# Nanobody Changes Against TnpV, Candidate by Candidate

The target is the TnpV protein from Eubacteriales, and the binder is a nanobody.

Target sequence: MAQNLTYTRCGDYLIPDIQLNHTSDKPLGKYGRMRRAFLVENNPILLDDMILTGTLFPHLWEIDETARRRVKQIMTELLEKNPAPDKVIQQLAWMQHMSSLKSQAEEIVNAELIFG

Starting nanobody: QVQLQESGGGLVAAGGSLRLSCAASGNLILYPGLGWYRQAPGKERELVASINWEGRTNYADSVKGRFTISRDNAKNTVYLAMASLKPEDTAVYYCAAARRLVFGGGYYRESDYDYWGQGTQVTVSS

Everything below, structures and binding effects alike, is computed; nothing has been measured. Residues are numbered sequentially along each chain.

## Leucine 101 to isoleucine

The first candidate changes Leu101, in the nanobody's third binding loop (CDR3). In the baseline its side chain packs against Arg70, Glu112 and Leu113 of the target.

For the nanobody in complex with TnpV, leucine 101 to isoleucine is predicted to be an affinity-enhancing change, and it becomes the baseline. Ile101 keeps all three contacts, adds the target's Thr66, and forms a backbone-to-backbone hydrogen bond with Glu112. The neighboring Arg100 loses its packing on the target's Gly116. The two side chains are equally greasy and equal in size, so the likely gain is in how the branched shape fits.

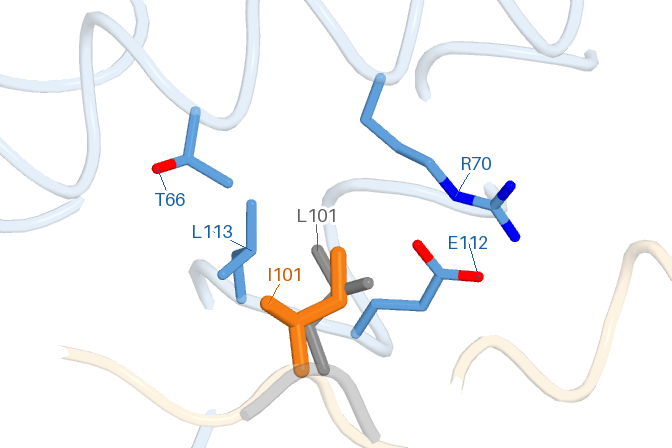
Close-up of leucine 101 to isoleucine, with the old side chain in gray, the new one in orange, and the target's Thr66, Arg70, Glu112 and Leu113 in blue. Throughout, dashed lines are the polar contacts of just the one model drawn; the text counts only contacts that most of the models share.

## Arginine 99 to lysine

Arg99 also sits in CDR3, where it only grazes the target's Glu112.

The arginine 99 to lysine variant is predicted to bind the target about as well, so the baseline stays as it is. Lys99 grazes Glu112 just as loosely. Both side chains are long and positively charged, and with so little contact at stake, the swap probably has little to alter.

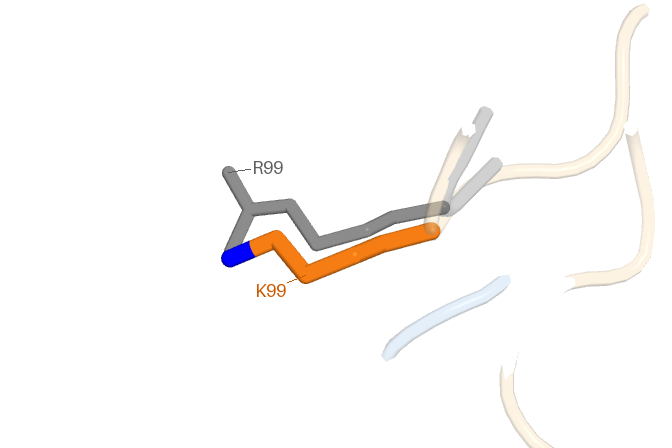
Close-up of arginine 99 to lysine, with no target residue near enough to be drawn.

## Isoleucine 101 to tyrosine

This candidate returns to position 101. The baseline's Ile101 packs on the target's Thr66, Arg70, Glu112 and Leu113, and its backbone bonds to that of Glu112.

The isoleucine 101 to tyrosine variant, modelled in complex with the target, is seemingly a weaker binder, and the baseline is kept. Tyr101 still packs on Thr66 and Leu113 but loses Arg70, Glu112 and the backbone hydrogen bond. A plausible reason is size: the bulky ring may not fit where the compact isoleucine does.

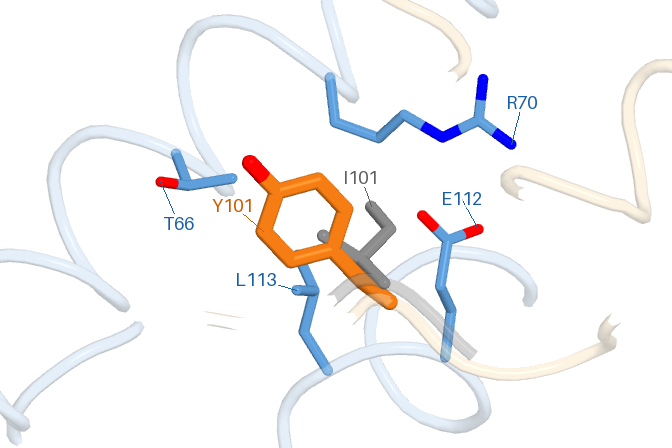
Close-up of isoleucine 101 to tyrosine, with the target's Thr66, Arg70, Glu112 and Leu113.

## Proline 32 to alanine, with glycine 104 to arginine

Two changes come together here. Pro32, in the first binding loop (CDR1), packs on the target's Glu112. Gly104, in CDR3, has no side chain and makes a backbone hydrogen bond to the target's Glu62.

Against the target, the double variant is predicted to perform far worse than the running best, which stands. Ala32 merely brushes Glu112, and Arg104 has no lasting contact, so the bond to Glu62 is gone. Arg100 also loses a side-chain hydrogen bond to the backbone of the target's Phe115. Alanine offers less surface than proline, and arginine puts bulk and charge where there was none; the pair cannot show which matters more.

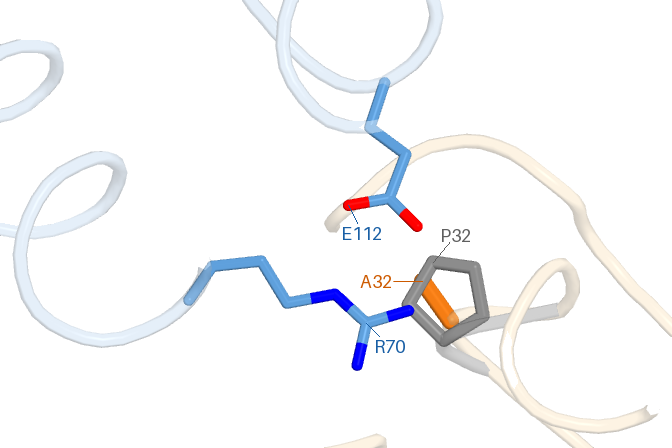
Close-up of proline 32 to alanine, with the target's Arg70 and Glu112.

## Proline 32 to lysine

Now position 32 changes alone. Pro32 again starts out packed against the target's Glu112.

For the nanobody in complex with TnpV, proline 32 to lysine is predicted to be a strongly affinity-reducing change, and it is not carried forward. The model finds no reliable placement for Lys32, so its contacts cannot be read. Its charge is opposite to that of Glu112, yet this does not rescue it; a long, charged chain is probably a poor substitute for a compact, nonpolar one here.

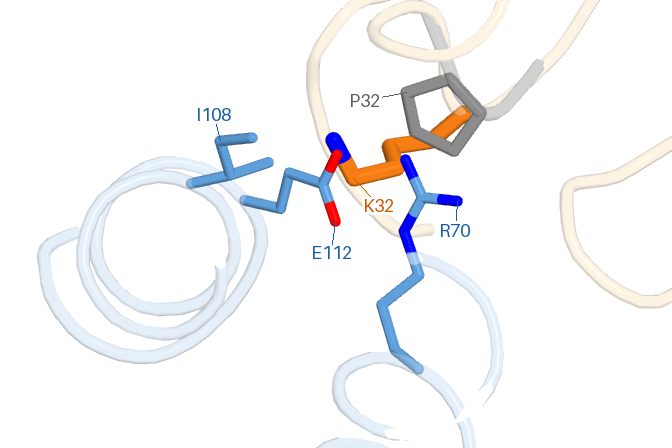
Close-up of proline 32 to lysine, laid onto the earlier design's pose, with the target's Arg70, Ile108 and Glu112.

## Isoleucine 29 to methionine, with glycine 106 to arginine

Ile29, in CDR1, makes a backbone hydrogen bond to the target's Arg70 and packs on its Ile74 and Glu77. Gly106, in CDR3, has no steady contact with the target.

The double variant is predicted to bind the target better, and it becomes the baseline. Met29 keeps every contact of Ile29 and adds the target's Leu78, while Arg106 touches nothing steadily. Elsewhere, Ile101 gives up Thr66. The longer, nonpolar methionine may account for the extra packing, but the two changes are not separated, so neither can claim the gain.

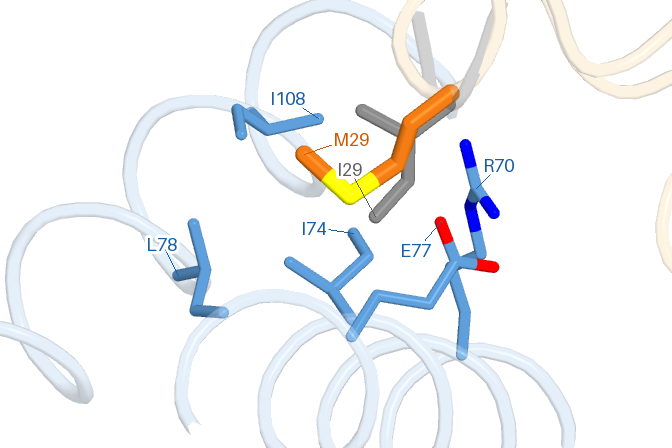
Close-up of isoleucine 29 to methionine, with the target's Arg70, Ile74, Glu77, Leu78 and Ile108.

## Proline 32 to valine, with isoleucine 101 to tyrosine

Pro32 packs on the target's Glu112. Ile101 packs on Arg70, Glu112 and Leu113 and holds its backbone bond to Glu112.

The double variant, modelled in complex with the target, is seemingly a much weaker binder, so the baseline does not move. Val32 loses Glu112 and just grazes Arg70. Tyr101 looks busy, packing on Thr66, Arg70, Glu112 and Leu113 with hydrogen bonds to Arg70 and Glu112, but the backbone-to-backbone bond is missing. The new contacts evidently do not compensate in the prediction; losing proline's packing may contribute, though the pair leaves that open.

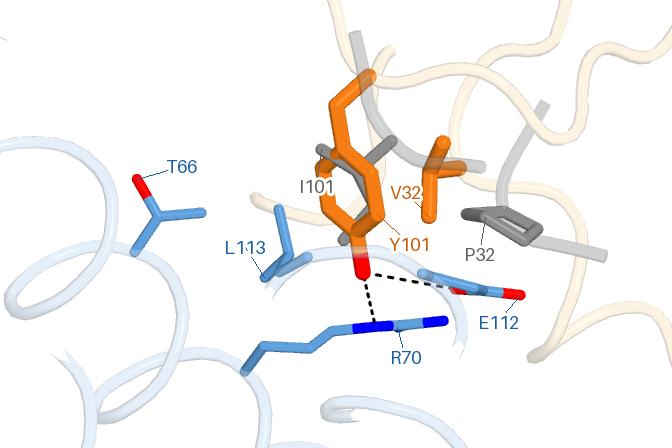
Close-up of proline 32 to valine and isoleucine 101 to tyrosine, with the target's Thr66, Arg70, Glu112 and Leu113.

## Valine 102 to proline

Val102 lies in CDR3 between two contact residues, Ile101 and Phe103, but does not steadily touch the target itself.

Against the target, the valine 102 to proline form is predicted to perform better than the running best, and it becomes the baseline. Pro102 makes no steady contact either, so the contacts do not explain the gain. Proline restricts the backbone, and a stiffer loop is one possible reason.

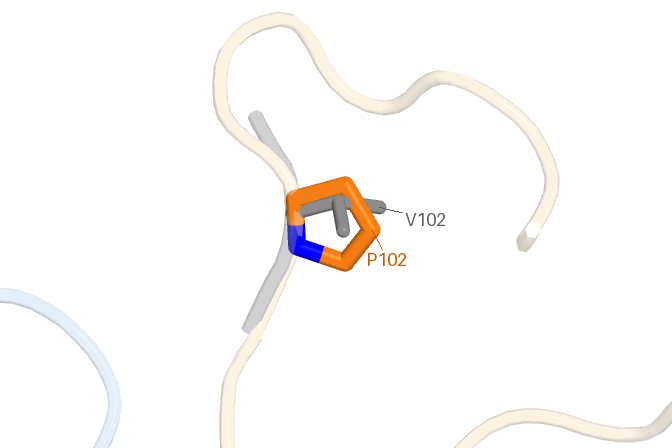
Close-up of valine 102 to proline, with no target residue near enough to be drawn.

## Phenylalanine 103 to leucine

Phe103, in CDR3, packs its ring against the target's His59, Ile63 and Leu113.

For the nanobody in complex with TnpV, phenylalanine 103 to leucine is predicted to be a strongly affinity-reducing change, and the baseline is retained. Leu103 packs on Glu62 and Ile63, losing His59 and Leu113, and the whole binding pose shifts. Leucine is greasy too, but smaller and without a ring, which probably leaves the site underfilled.

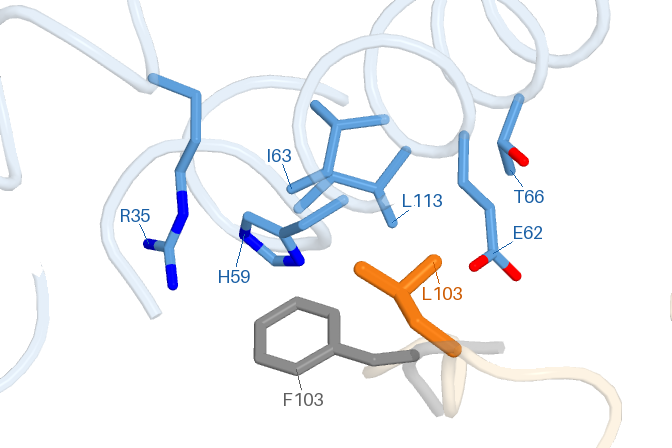
Close-up of phenylalanine 103 to leucine, with the target's Arg35, His59, Glu62, Ile63, Thr66 and Leu113.

## Asparagine 27 to tyrosine

Asn27, in CDR1, makes only a glancing contact with the target's Lys81.

The asparagine 27 to tyrosine variant is predicted to bind the target about as well, and the baseline stays. Tyr27 has no steady contact, while Trp53 gains a backbone hydrogen bond to the target's Gln73. Position 27 seems to lie at the edge of the interface, where even a large change of side chain costs little.

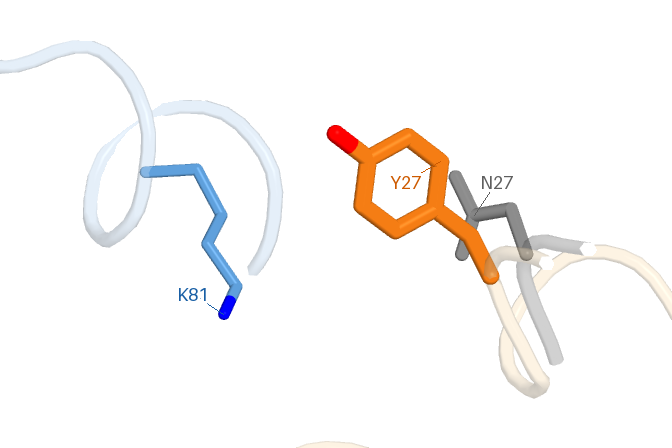
Close-up of asparagine 27 to tyrosine, with the target's Lys81.

## Isoleucine 101 to lysine

Ile101 still packs on the target's Arg70, Glu112 and Leu113, with its backbone bonded to Glu112.

The isoleucine 101 to lysine variant, modelled in complex with the target, is seemingly a much weaker binder, and it is set aside. No trustworthy placement emerges for Lys101. The likely trouble is a charged side chain replacing a nonpolar one, with the target's Arg70, of like charge, close by.

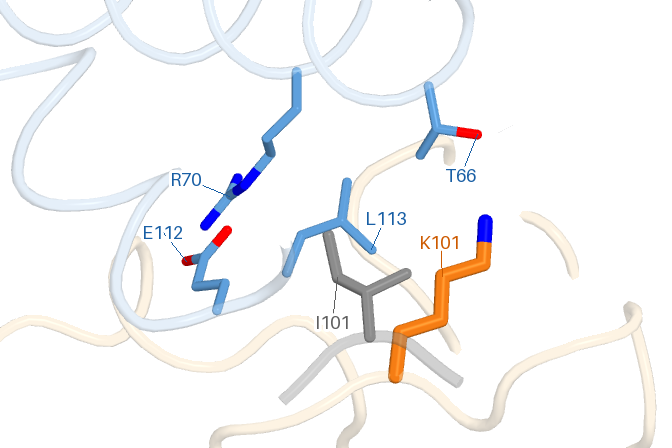
Close-up of isoleucine 101 to lysine, laid onto the earlier design's pose, with the target's Thr66, Arg70, Glu112 and Leu113.

## Methionine 29 to isoleucine, with glutamate 54 to aspartate

Met29 bonds through its backbone to the target's Arg70 and packs on Ile74, Glu77 and Leu78. Glu54, in the second binding loop (CDR2), forms a salt bridge with the target's Arg69.

Against the target, the double variant is predicted to perform far worse than the running best, which remains. Neither new residue is placed dependably. Aspartate keeps the negative charge but is shorter, so it may not reach Arg69 as well. Isoleucine already served at position 29 in the starting design, which hints at position 54, but the pair does not prove it.

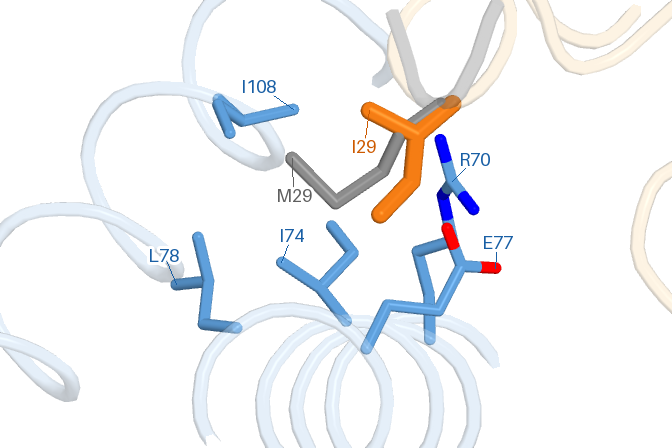
Close-up of methionine 29 to isoleucine, laid onto the earlier design's pose, with the target's Arg70, Ile74, Glu77, Leu78 and Ile108.

## Phenylalanine 103 to aspartate

Position 103 changes again, with Phe103 packed on the target's His59, Ile63 and Leu113.

For the nanobody in complex with TnpV, phenylalanine 103 to aspartate is predicted to be a strongly affinity-reducing change, and the baseline holds. Asp103 has no steady contact, and the nanobody settles in a different pose. A small, charged side chain cannot supply the nonpolar packing of a ring, which is the probable cause.

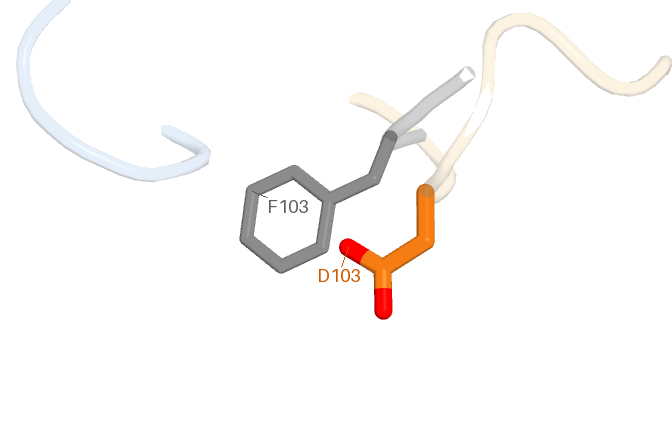
Close-up of phenylalanine 103 to aspartate, with the old binder laid onto the new pose and no target residue near enough to be drawn.

## Tryptophan 53 to aspartate, with arginine 100 to asparagine

Trp53, in CDR2, packs on the target's Arg69, Arg70 and Gln73. Arg100, in CDR3, lightly touches Ala111, Glu112, Phe115 and Gly116.

The double variant is predicted to bind the target much worse, and it goes no further. The model cannot settle either new residue. Aspartate's charge is opposite to that of the two arginines, but it lacks tryptophan's broad aromatic surface, a likely loss. The share due to position 100 is unknown.

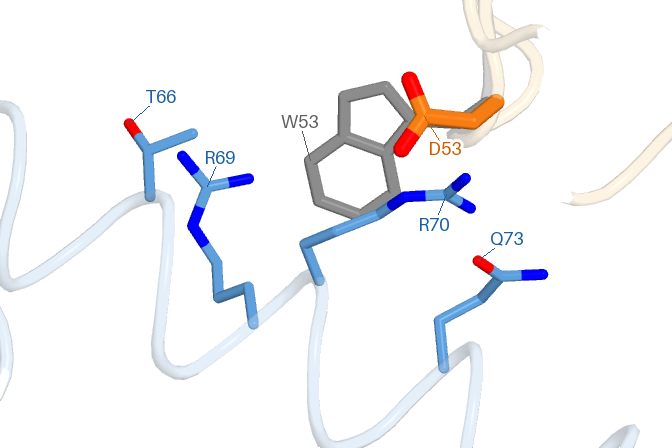
Close-up of tryptophan 53 to aspartate, laid onto the earlier design's pose, with the target's Thr66, Arg69, Arg70 and Gln73.

## Isoleucine 101 to valine

This is a smaller step at position 101, where Ile101 packs on the target's Arg70, Glu112 and Leu113 and keeps its backbone bond to Glu112.

The isoleucine 101 to valine variant, modelled in complex with the target, is seemingly a weaker binder, so the baseline is unchanged. Val101 keeps the backbone bond but packs only on Leu113, and Phe103 loses its own contact with Leu113. Valine is one carbon smaller, which probably explains the thinner packing.

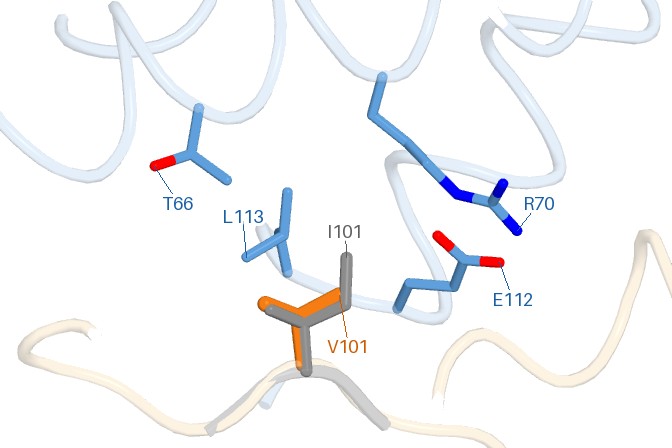
Close-up of isoleucine 101 to valine, with the target's Thr66, Arg70, Glu112 and Leu113.

## Tryptophan 53 to leucine

Trp53 now changes alone, from its packing on the target's Arg69, Arg70 and Gln73.

Against the target, the tryptophan 53 to leucine form is predicted to perform far worse than the running best, which stays in place. Leu53 has no dependable placement. Since leucine is also nonpolar, greasiness alone is apparently not enough; the size and aromatic character of tryptophan seem to matter.

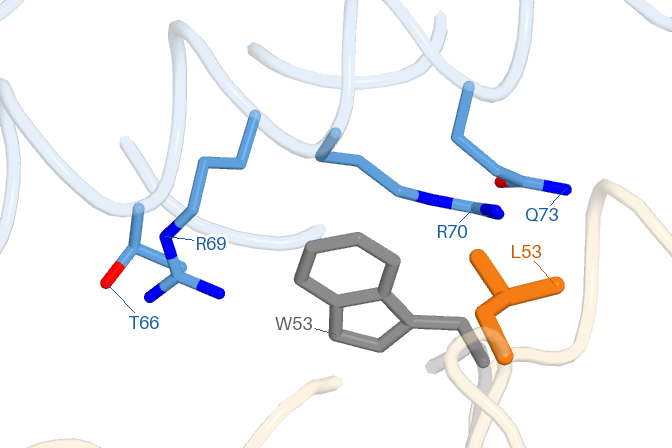
Close-up of tryptophan 53 to leucine, laid onto the earlier design's pose, with the target's Thr66, Arg69, Arg70 and Gln73.

## Proline 32 to glutamine

Pro32 is once more the residue packed on the target's Glu112.

For the nanobody in complex with TnpV, proline 32 to glutamine is predicted to be a strongly affinity-reducing change, and it is dropped. Gln32 cannot be placed with any assurance. It is uncharged, so charge is not the only problem at this position; a longer, polar, more flexible side chain is probably a poor match for proline's compact one.

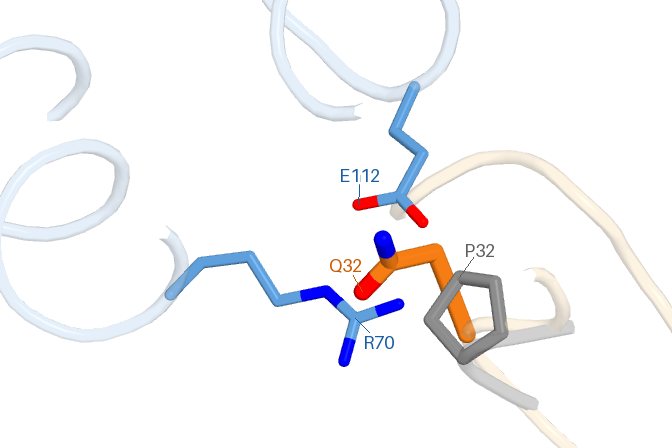
Close-up of proline 32 to glutamine, laid onto the earlier design's pose, with the target's Arg70 and Glu112.

## Isoleucine 101 to arginine, with phenylalanine 103 to asparagine

Ile101 packs on the target's Arg70, Glu112 and Leu113 and bonds to Glu112 through its backbone. Phe103 packs on His59, Ile63 and Leu113.

The double variant is predicted to bind the target much worse, and the baseline survives. Neither Arg101 nor Asn103 finds a clear position. Both changes replace nonpolar side chains with polar ones, probably stripping the loop of its greasy contacts, though their separate effects are not resolved.

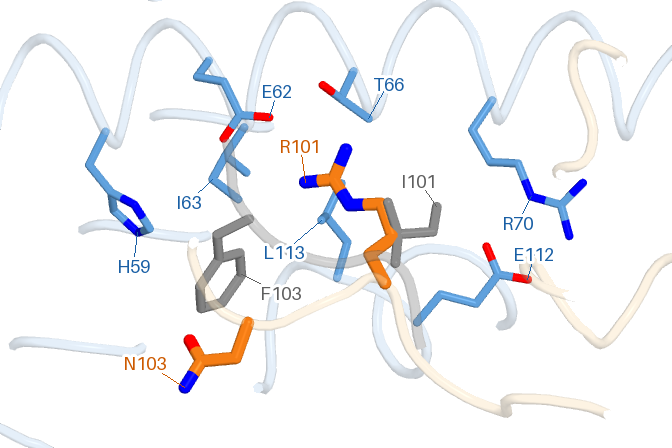
Close-up of isoleucine 101 to arginine and phenylalanine 103 to asparagine, laid onto the earlier design's pose, with the target's His59, Glu62, Ile63, Thr66, Arg70, Glu112 and Leu113.

## The final design

The overall best is the baseline set by valine 102 to proline. It also carries isoleucine 101, methionine 29 and arginine 106, and is predicted to bind far better than the starting nanobody.

Final nanobody: QVQLQESGGGLVAAGGSLRLSCAASGNLMLYPGLGWYRQAPGKERELVASINWEGRTNYADSVKGRFTISRDNAKNTVYLAMASLKPEDTAVYYCAAARRIPFGGRYYRESDYDYWGQGTQVTVSS

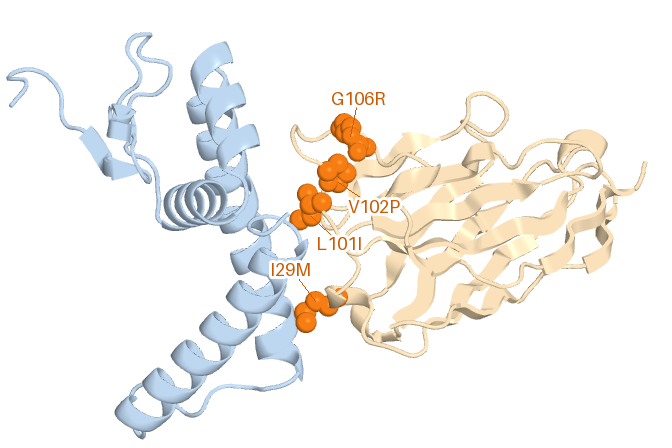
The whole final complex, with the target in pale blue, the nanobody in pale orange, and the side chains that differ from the start as orange spheres.

## What this target wants from a binder

The predictions favor a nonpolar core in CDR3. Position 101 wants isoleucine: valine packs less, tyrosine ranks lower, and lysine fares far worse. Position 103 wants phenylalanine's ring against His59, Ile63 and Leu113 of the target; leucine and aspartate both cost a great deal. Proline at 102 helps without touching the target.

In CDR1, proline 32 should stay. Lysine and glutamine each fail alone, and alanine and valine fail in company. Position 29 suits a nonpolar side chain beside the target's Ile74 and Glu77; methionine reaches Leu78 as well, but its benefit is not isolated from arginine 106.

In CDR2, tryptophan 53 belongs over Arg69, Arg70 and Gln73, since even leucine is a poor replacement. Glutamate 54 is worth keeping for its salt bridge with Arg69, though its shorter relative was tried only in a pair. Glycine 104, bonded through its backbone to Glu62, likewise looks best left alone.

Leu30, packed on the target's Ile108, and Asn73, hydrogen-bonded to Glu77, complete the modelled interface but were never varied. Positions 27 and 99, at the fringe, tolerate the changes tried. Above all, the predictions advise against placing charged or polar side chains at 32, 101 or 103, and against trading the large rings at 53 and 103 for something smaller.